# Shaping a nanobody against glutaredoxin

An arginine projects from a helix of the target, the small redox protein glutaredoxin, and the starting nanobody surrounds it with hydrogen bonds, a salt bridge and nonpolar side chains.

Target sequence: MSQVVVYSSDWCPYCMRAKALLEKKGVAFEEIKVDGKPQVRAEMAQKAGRTSVPQIWIGAKHIGGCDDLFALERAGKLDALLLV

Starting nanobody: EVQLVESGGGLVQAGGSLRLSCAASGFTDEIILTDWYRQAPGKQRVVVALITSVGSTNYSNSVKGRFTISRDNAKNTVYLQMNSLKPEDTAVYYCAALTEYSRGSLSDNYWGQGTQVTVSS

In silico complex, binder last:
Amino acid sequence: MSQVVVYSSDWCPYCMRAKALLEKKGVAFEEIKVDGKPQVRAEMAQKAGRTSVPQIWIGAKHIGGCDDLFALERAGKLDALLLV
Amino acid sequence: EVQLVESGGGLVQAGGSLRLSCAASGFTDEIILTDWYRQAPGKQRVVVALITSVGSTNYSNSVKGRFTISRDNAKNTVYLQMNSLKPEDTAVYYCAALTEYSRGSLSDNYWGQGTQVTVSS
Repeated sequence: MSQVVVYSSDWCPYCMRAKALLEKKGVAFEEIKVDGKPQVRAEMAQKAGRTSVPQIWIGAKHIGGCDDLFALERAGKLDALLLV
Repeated sequence: EVQLVESGGGLVQAGGSLRLSCAASGFTDEIILTDWYRQAPGKQRVVVALITSVGSTNYSNSVKGRFTISRDNAKNTVYLQMNSLKPEDTAVYYCAALTEYSRGSLSDNYWGQGTQVTVSS
């Protein structure tokens, strides 16, 4: 099962939506909070190429944000990524 | 037919309480998240509370500590308990639902019709 990492913040409705989908799939994920941690947010931005939360990785693959995660589910591709 | 029906709104004095209900019916996909939004006159809808299908909750700072979101899976209903109400809480309150096949945008929800909450001083 691939490792899943989610960068998030405390009040983040998009983060909650992304996490809700992962929880529906029964997937354990590591959550990295960016609140009050400018070095962590900068690391996320450098790795993702984006400054906004959420940002999601499955293994080494950068998935993107909430909209990107849901797009994979709508396309029927998310389960296969999670199984590797 | 997919429906969300809000109820429980009304007129209440400042410091009072109301409990809003959001009853869902007709969904063929699992609801994975339900939100409460509010819209004051001339303002945009803003999310104030949300709950996931596994029971995780979150609240905006404006309502944290005063509002509690909960769900009853047997009734397919989400509640918003609103305590210590202030005139600033006066708004139309909408519930919204997200399924796993939604687009993930806050604007891409199933919506109810809204219920008016008026808090007098």

That arginine is the target's R17. Numbering runs sequentially along each chain, without an antibody scheme. All structures and outcomes here come from a model's predictions of the interface, not from measurement. Each mutant is made from, and compared with, the best binder so far, called the incumbent.

## N58A

Q: What happens when the binder's N58, in CDR2, shrinks to alanine?

A: The mutant ranks lower and is set aside. The asparagine hydrogen-bonds to the backbone of target D10 and rests against W11 and M16. Alanine is probably too short to replace those contacts, though the model cannot place this mutant reliably.

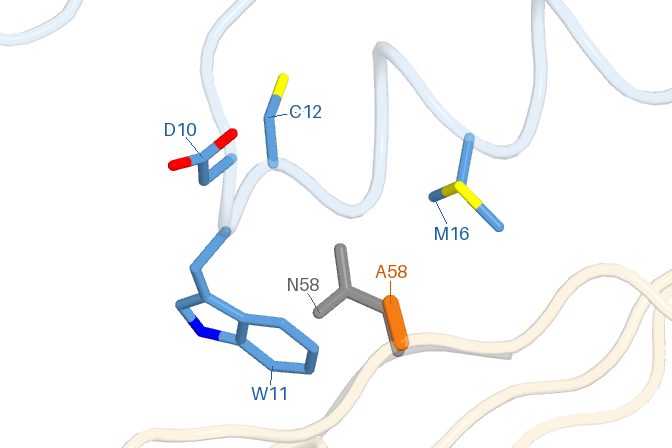
N58A beside target D10, W11, C12 and M16, with the old side chain gray, the new one orange and target residues blue. Throughout, dashed lines are the polar contacts of just the one model drawn; the text counts only contacts that most of the models share.

## E100W

Q: How does tryptophan fare in place of CDR3's E100?

A: It is predicted to diminish binding, so glutamate stays. E100 lies against target K24, close to the like charge of E73. Removing that charge might seem helpful, but the large ring may not fit; the mutant's pose is too uncertain to tell.

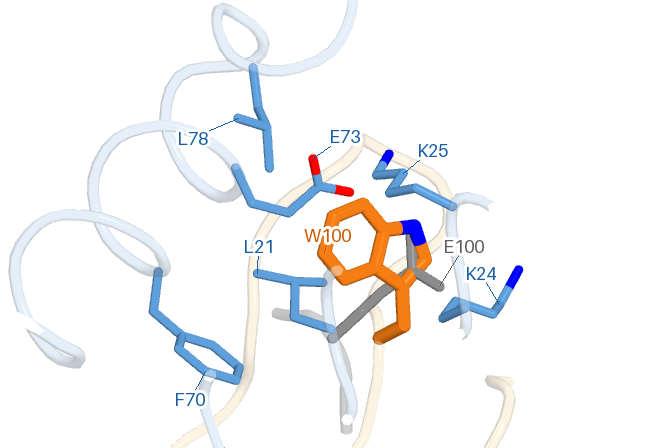
E100W laid onto the earlier design's pose, near target K24, F70 and E73.

## T99Y

Q: What does tyrosine do at CDR3's T99?

A: This mutant is inferior by the score and is dropped. Threonine only grazes target F70, and no dependable structure emerges with tyrosine, so the contacts do not explain the loss.

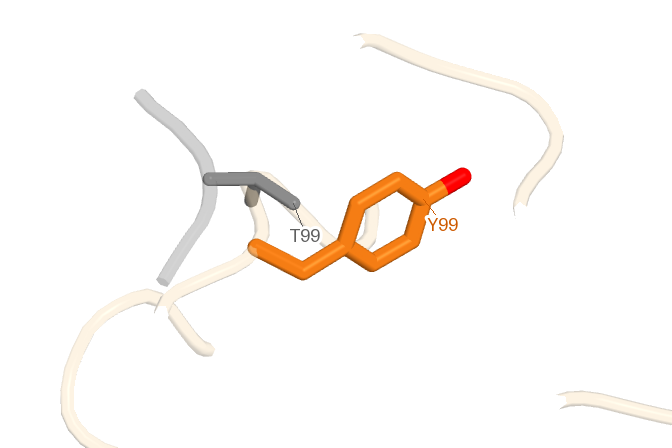
T99Y, with no target residue near enough to draw.

## N58M

Q: What if CDR2's N58 becomes methionine?

A: The mutant ranks higher and becomes the incumbent. Methionine gives up the hydrogen bond to target D10 but lies against D10, W11, C12 and M16. Elsewhere, binder L50 reaches target W11, and binder T52 meets and hydrogen-bonds to target E23. Together with alanine's result, this suggests that filling the largely nonpolar patch matters more than keeping the original hydrogen bond.

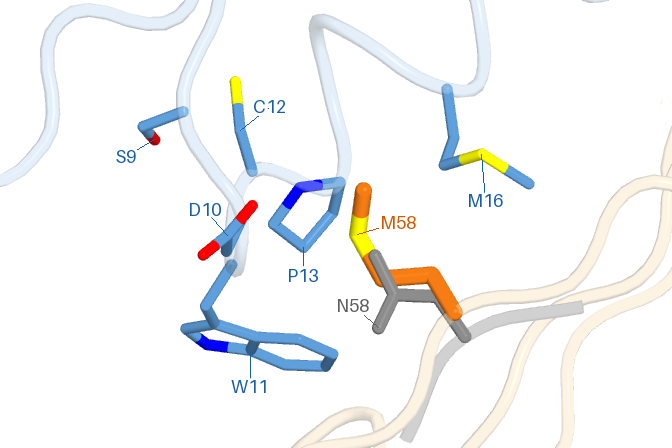
N58M with target residues S9 through P13 and M16.

## E100P

Q: How does proline compare with glutamate at CDR3 position 100?

A: The two rank about level, and the incumbent stays. Proline still touches target K24 and brings no charge near E73, while packing is lost between binder T52 and target E23, and between binder R103 and target R74. The acid appears dispensable, although gains and losses could be cancelling.

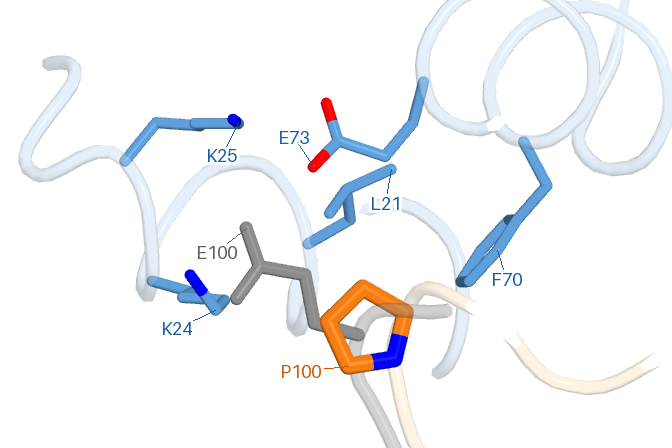
E100P among target L21, K24, K25, F70 and E73.

## N109E

Q: What follows from putting glutamate at CDR3's N109?

A: A weaker binder is expected, and the mutation is not kept. Asparagine hydrogen-bonds to target R17. Glutamate could in principle form a salt bridge there, but the model finds no convincing arrangement. With binder D35 already paired to that arginine, another acid may be unwelcome.

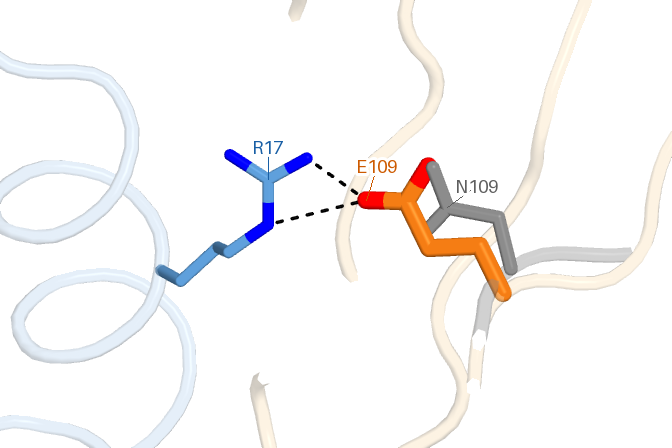
N109E beside target R17.

## I32F

Q: What is the effect of phenylalanine at CDR1's I32?

A: The mutant ranks far lower, so isoleucine remains. I32 nestles among target A20, L21, K24 and F70, whereas the mutant has no trustworthy pose. Both side chains are hydrophobic, which points to shape: a rigid ring probably overfills this space between helices.

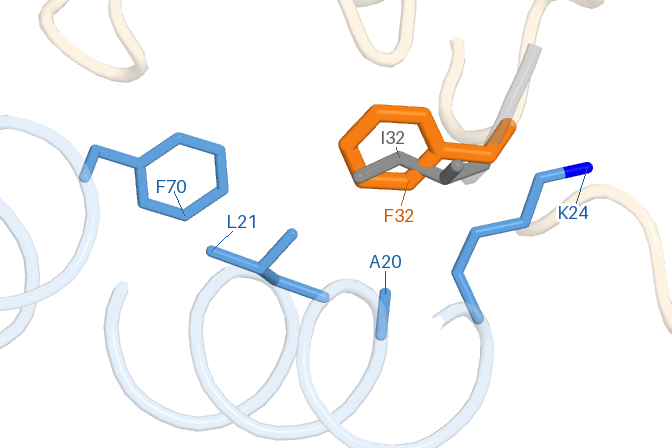
I32F among target A20, L21, K24 and F70.

## V54K

Q: How does the design respond to lysine at CDR2's V54?

A: The mutation is predicted to boost binding and joins N58M in the incumbent. Like valine, lysine leans on target E23. No salt bridge is modelled, but a positive charge near that glutamate plausibly adds attraction.

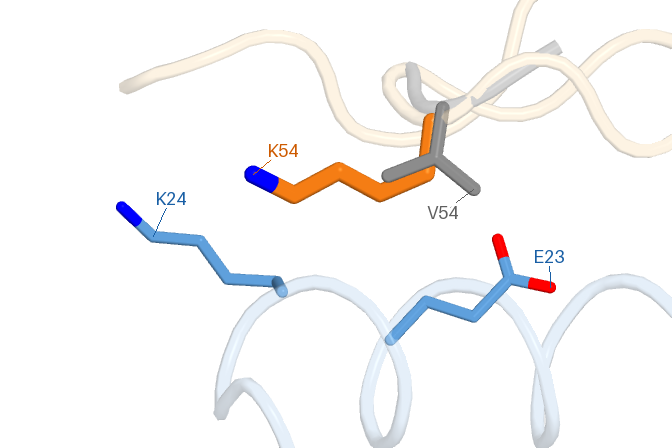
V54K beside target E23 and K24.

## R103M

Q: What happens if methionine replaces CDR3's R103?

A: Predicted binding is about unchanged, and arginine is retained. Either side chain lies along target R74, although the mutant loses a backbone hydrogen bond from binder S102 to that residue. The contact seems to need no positive charge from the binder.

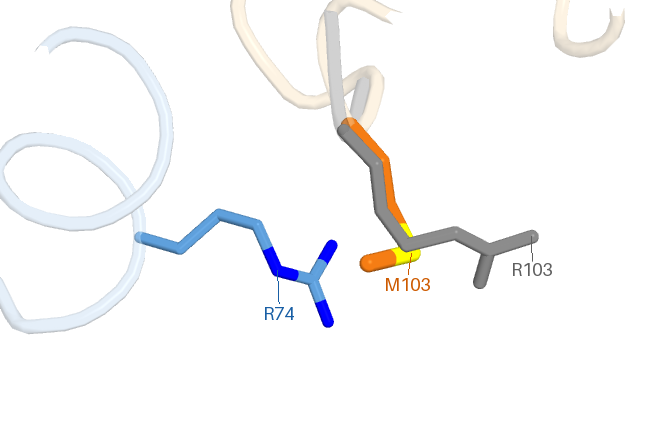
R103M beside target R74.

## R103N

Q: And if the same R103 becomes asparagine?

A: This mutant is expected to be a much weaker binder and is discarded. Arginine reaches target R74, but with asparagine the model settles on no clear complex. Since methionine is tolerated, the likely problem is a short polar side chain that offers too little packing surface.

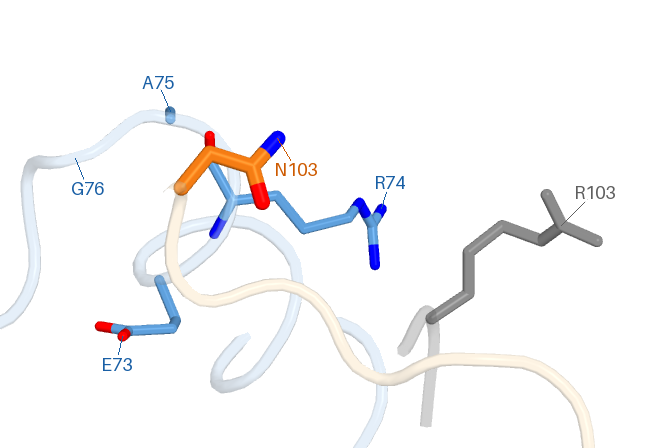
R103N laid onto the earlier design's pose, near target E73, R74, A75 and G76.

## N109Y

Q: What comes of tyrosine at CDR3's N109?

A: It is superior by the score and is carried forward with N58M and V54K. Tyrosine keeps a hydrogen bond to target R17 and also packs against it, as aromatic rings often do with arginine. That seems to outweigh losing binder D35's salt bridge to target R17 and binder S102's backbone hydrogen bond to target R74. Binder E100 also no longer sits near the like charge of target E73, which may help.

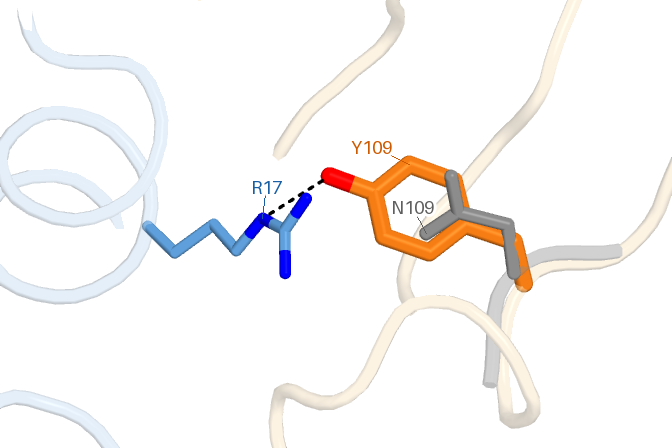
N109Y beside target R17.

## K54D

Q: What does swapping CDR2's K54 for aspartate do?

A: It is predicted to diminish binding sharply, so lysine stays. K54 contacts target E23, and aspartate would put a negative charge beside that acid. The mutant cannot be placed with confidence, but repulsion would fit lysine's advantage over valine.

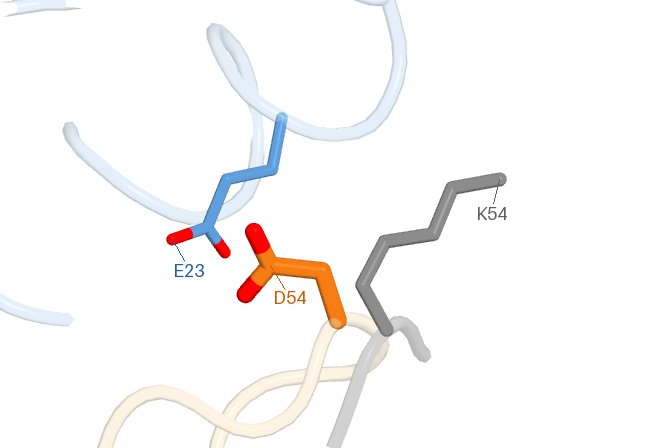
K54D beside target E23.

## R103Q

Q: Where does glutamine at CDR3's R103 rank?

A: It roughly ties with the incumbent, which is kept. In the current design, arginine touches target R74 despite their like charges; glutamine preserves the contact without the charge. Arginine, methionine and glutamine all reach farther than asparagine, suggesting that length is what counts.

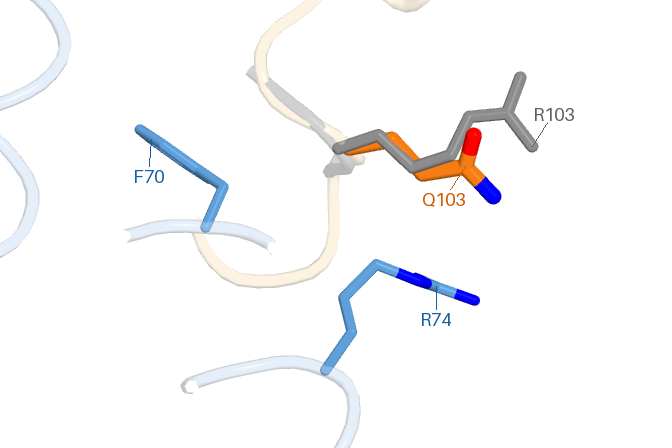
R103Q with target F70 and R74.

## T52K

Q: How does lysine fare at CDR2's T52?

A: The mutant is far inferior by the score and is rejected. Threonine sits against target A20 and E23 and hydrogen-bonds to the latter. Lysine touches both, adds M16 and forms a salt bridge with E23, but it also approaches the target's positive K19.

Elsewhere, binder L33 leaves target A20 and binder S56 loses its hydrogen bond to target E23, while binder Y37 gains one to target R17. Repulsion and crowding probably cost more than the new bonds return.

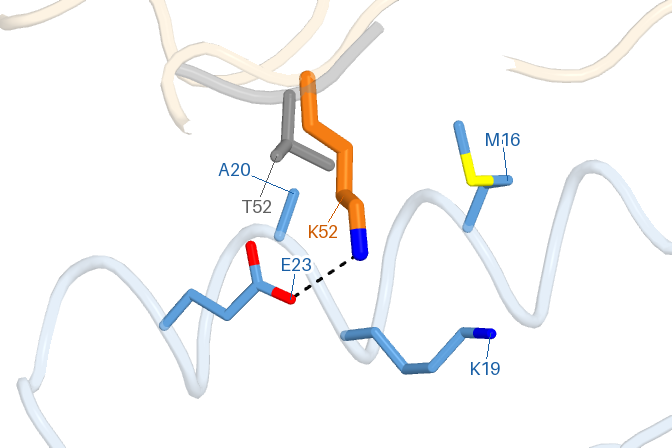
T52K among target M16, K19, A20 and E23.

## L50S

Q: What if serine takes the place of CDR2's L50?

A: The mutant ranks lower, leaving the incumbent in place. Leucine covers target W11, P13 and M16, whereas serine only brushes M16. Binder M58 picks up a contact with target P13, apparently too little to make up for the lost hydrophobic cover.

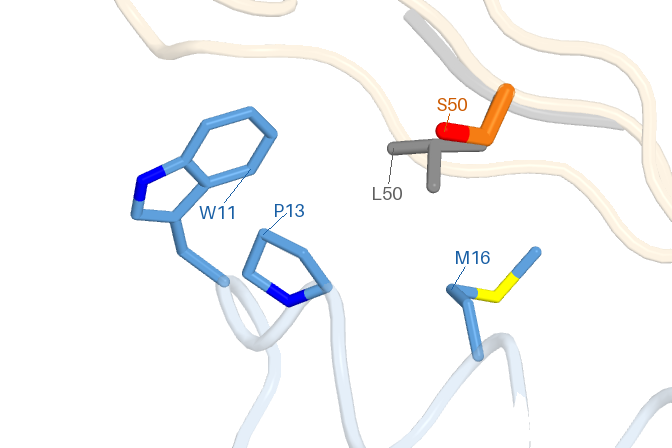
L50S with target W11, P13 and M16.

## L33Y

Q: What results from tyrosine at CDR1's L33?

A: Much weaker binding is predicted, and leucine is kept. L33 fits against the target helix at M16, R17 and A20. The mutant yields no reliable pose; the larger ring may hold the binder away from the middle of the site.

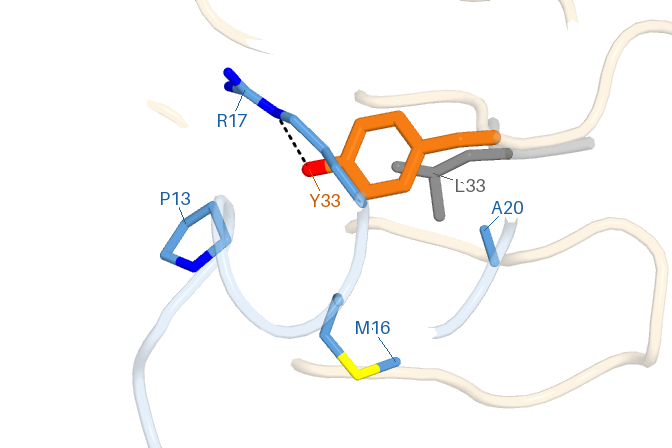
L33Y with target P13, M16, R17 and A20.

## K54Y

Q: How does tyrosine compare with lysine at CDR2 position 54?

A: Tyrosine is inferior by the score and is not adopted. It keeps lysine's contact with target E23 and extends to K24, so touching more of the target is not enough. Across valine, lysine, aspartate and tyrosine, a preference for positive charge is the simplest reading.

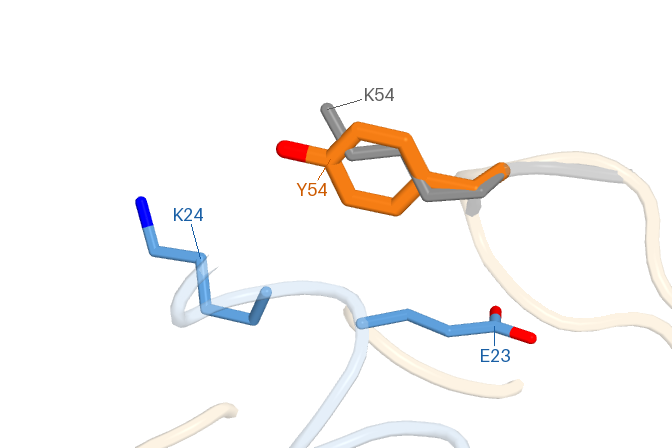
K54Y beside target E23 and K24.

## L106F

Q: What happens with phenylalanine at CDR3's L106?

A: The ranking hardly moves, and the incumbent stands. In the starting design L106 rests on target Y14 and R17, but by now it only skims R17. Phenylalanine does the same, which probably explains the indifference.

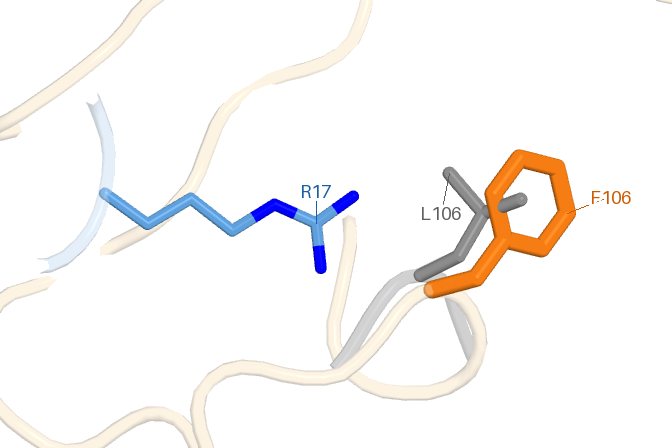
L106F beside target R17.

## The resulting design

The best design overall carries N58M, V54K and N109Y. It ranks far higher than the start, and its interface is predicted with moderate confidence.

Final sequence: EVQLVESGGGLVQAGGSLRLSCAASGFTDEIILTDWYRQAPGKQRVVVALITSKGSTMYSNSVKGRFTISRDNAKNTVYLQMNSLKPEDTAVYYCAALTEYSRGSLSDYYWGQGTQVTVSS

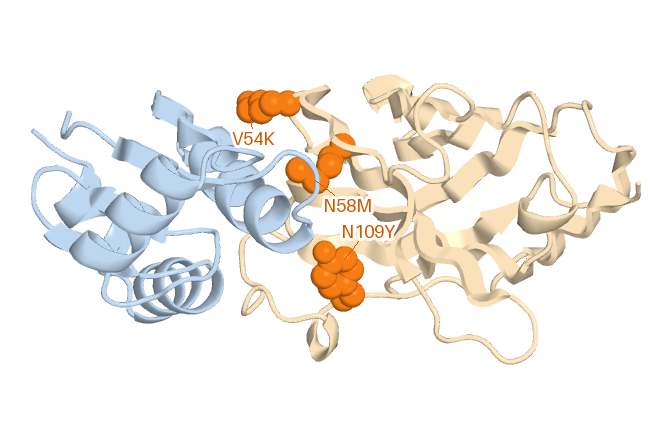
The whole final complex, with the target pale blue, the binder pale orange and the side chains changed by N58M, V54K and N109Y as orange spheres.

## What this target wants from a binder

At target R17, the predictions favor a partner that both packs and hydrogen-bonds, as binder Y109 does, with the binder's L33, L98 and G104 backbone completing the enclosure. Over the target patch of W11, C12, P13 and M16, they favor sizeable nonpolar side chains, supplied by binder L50 and M58 beside framework V47. Along the target helices, branched aliphatic residues at binder positions 32 and 33 fare far better than the aromatics tried.

Near target E23, the preferred arrangement is a small hydrogen-bonding threonine at binder position 52 and a positive lysine at 54. Target R74 appears to want a long side chain at binder position 103, charged or not.

The predictions argue against shrinking binder positions 50 or 58, asparagine at 103, acids at 54 or 109, lysine at 52, and the aromatics tried at 32, 33, 54, 99 and 100. An opposite charge alone is no guarantee of better predicted binding: it also seems to need room and compatible neighbours.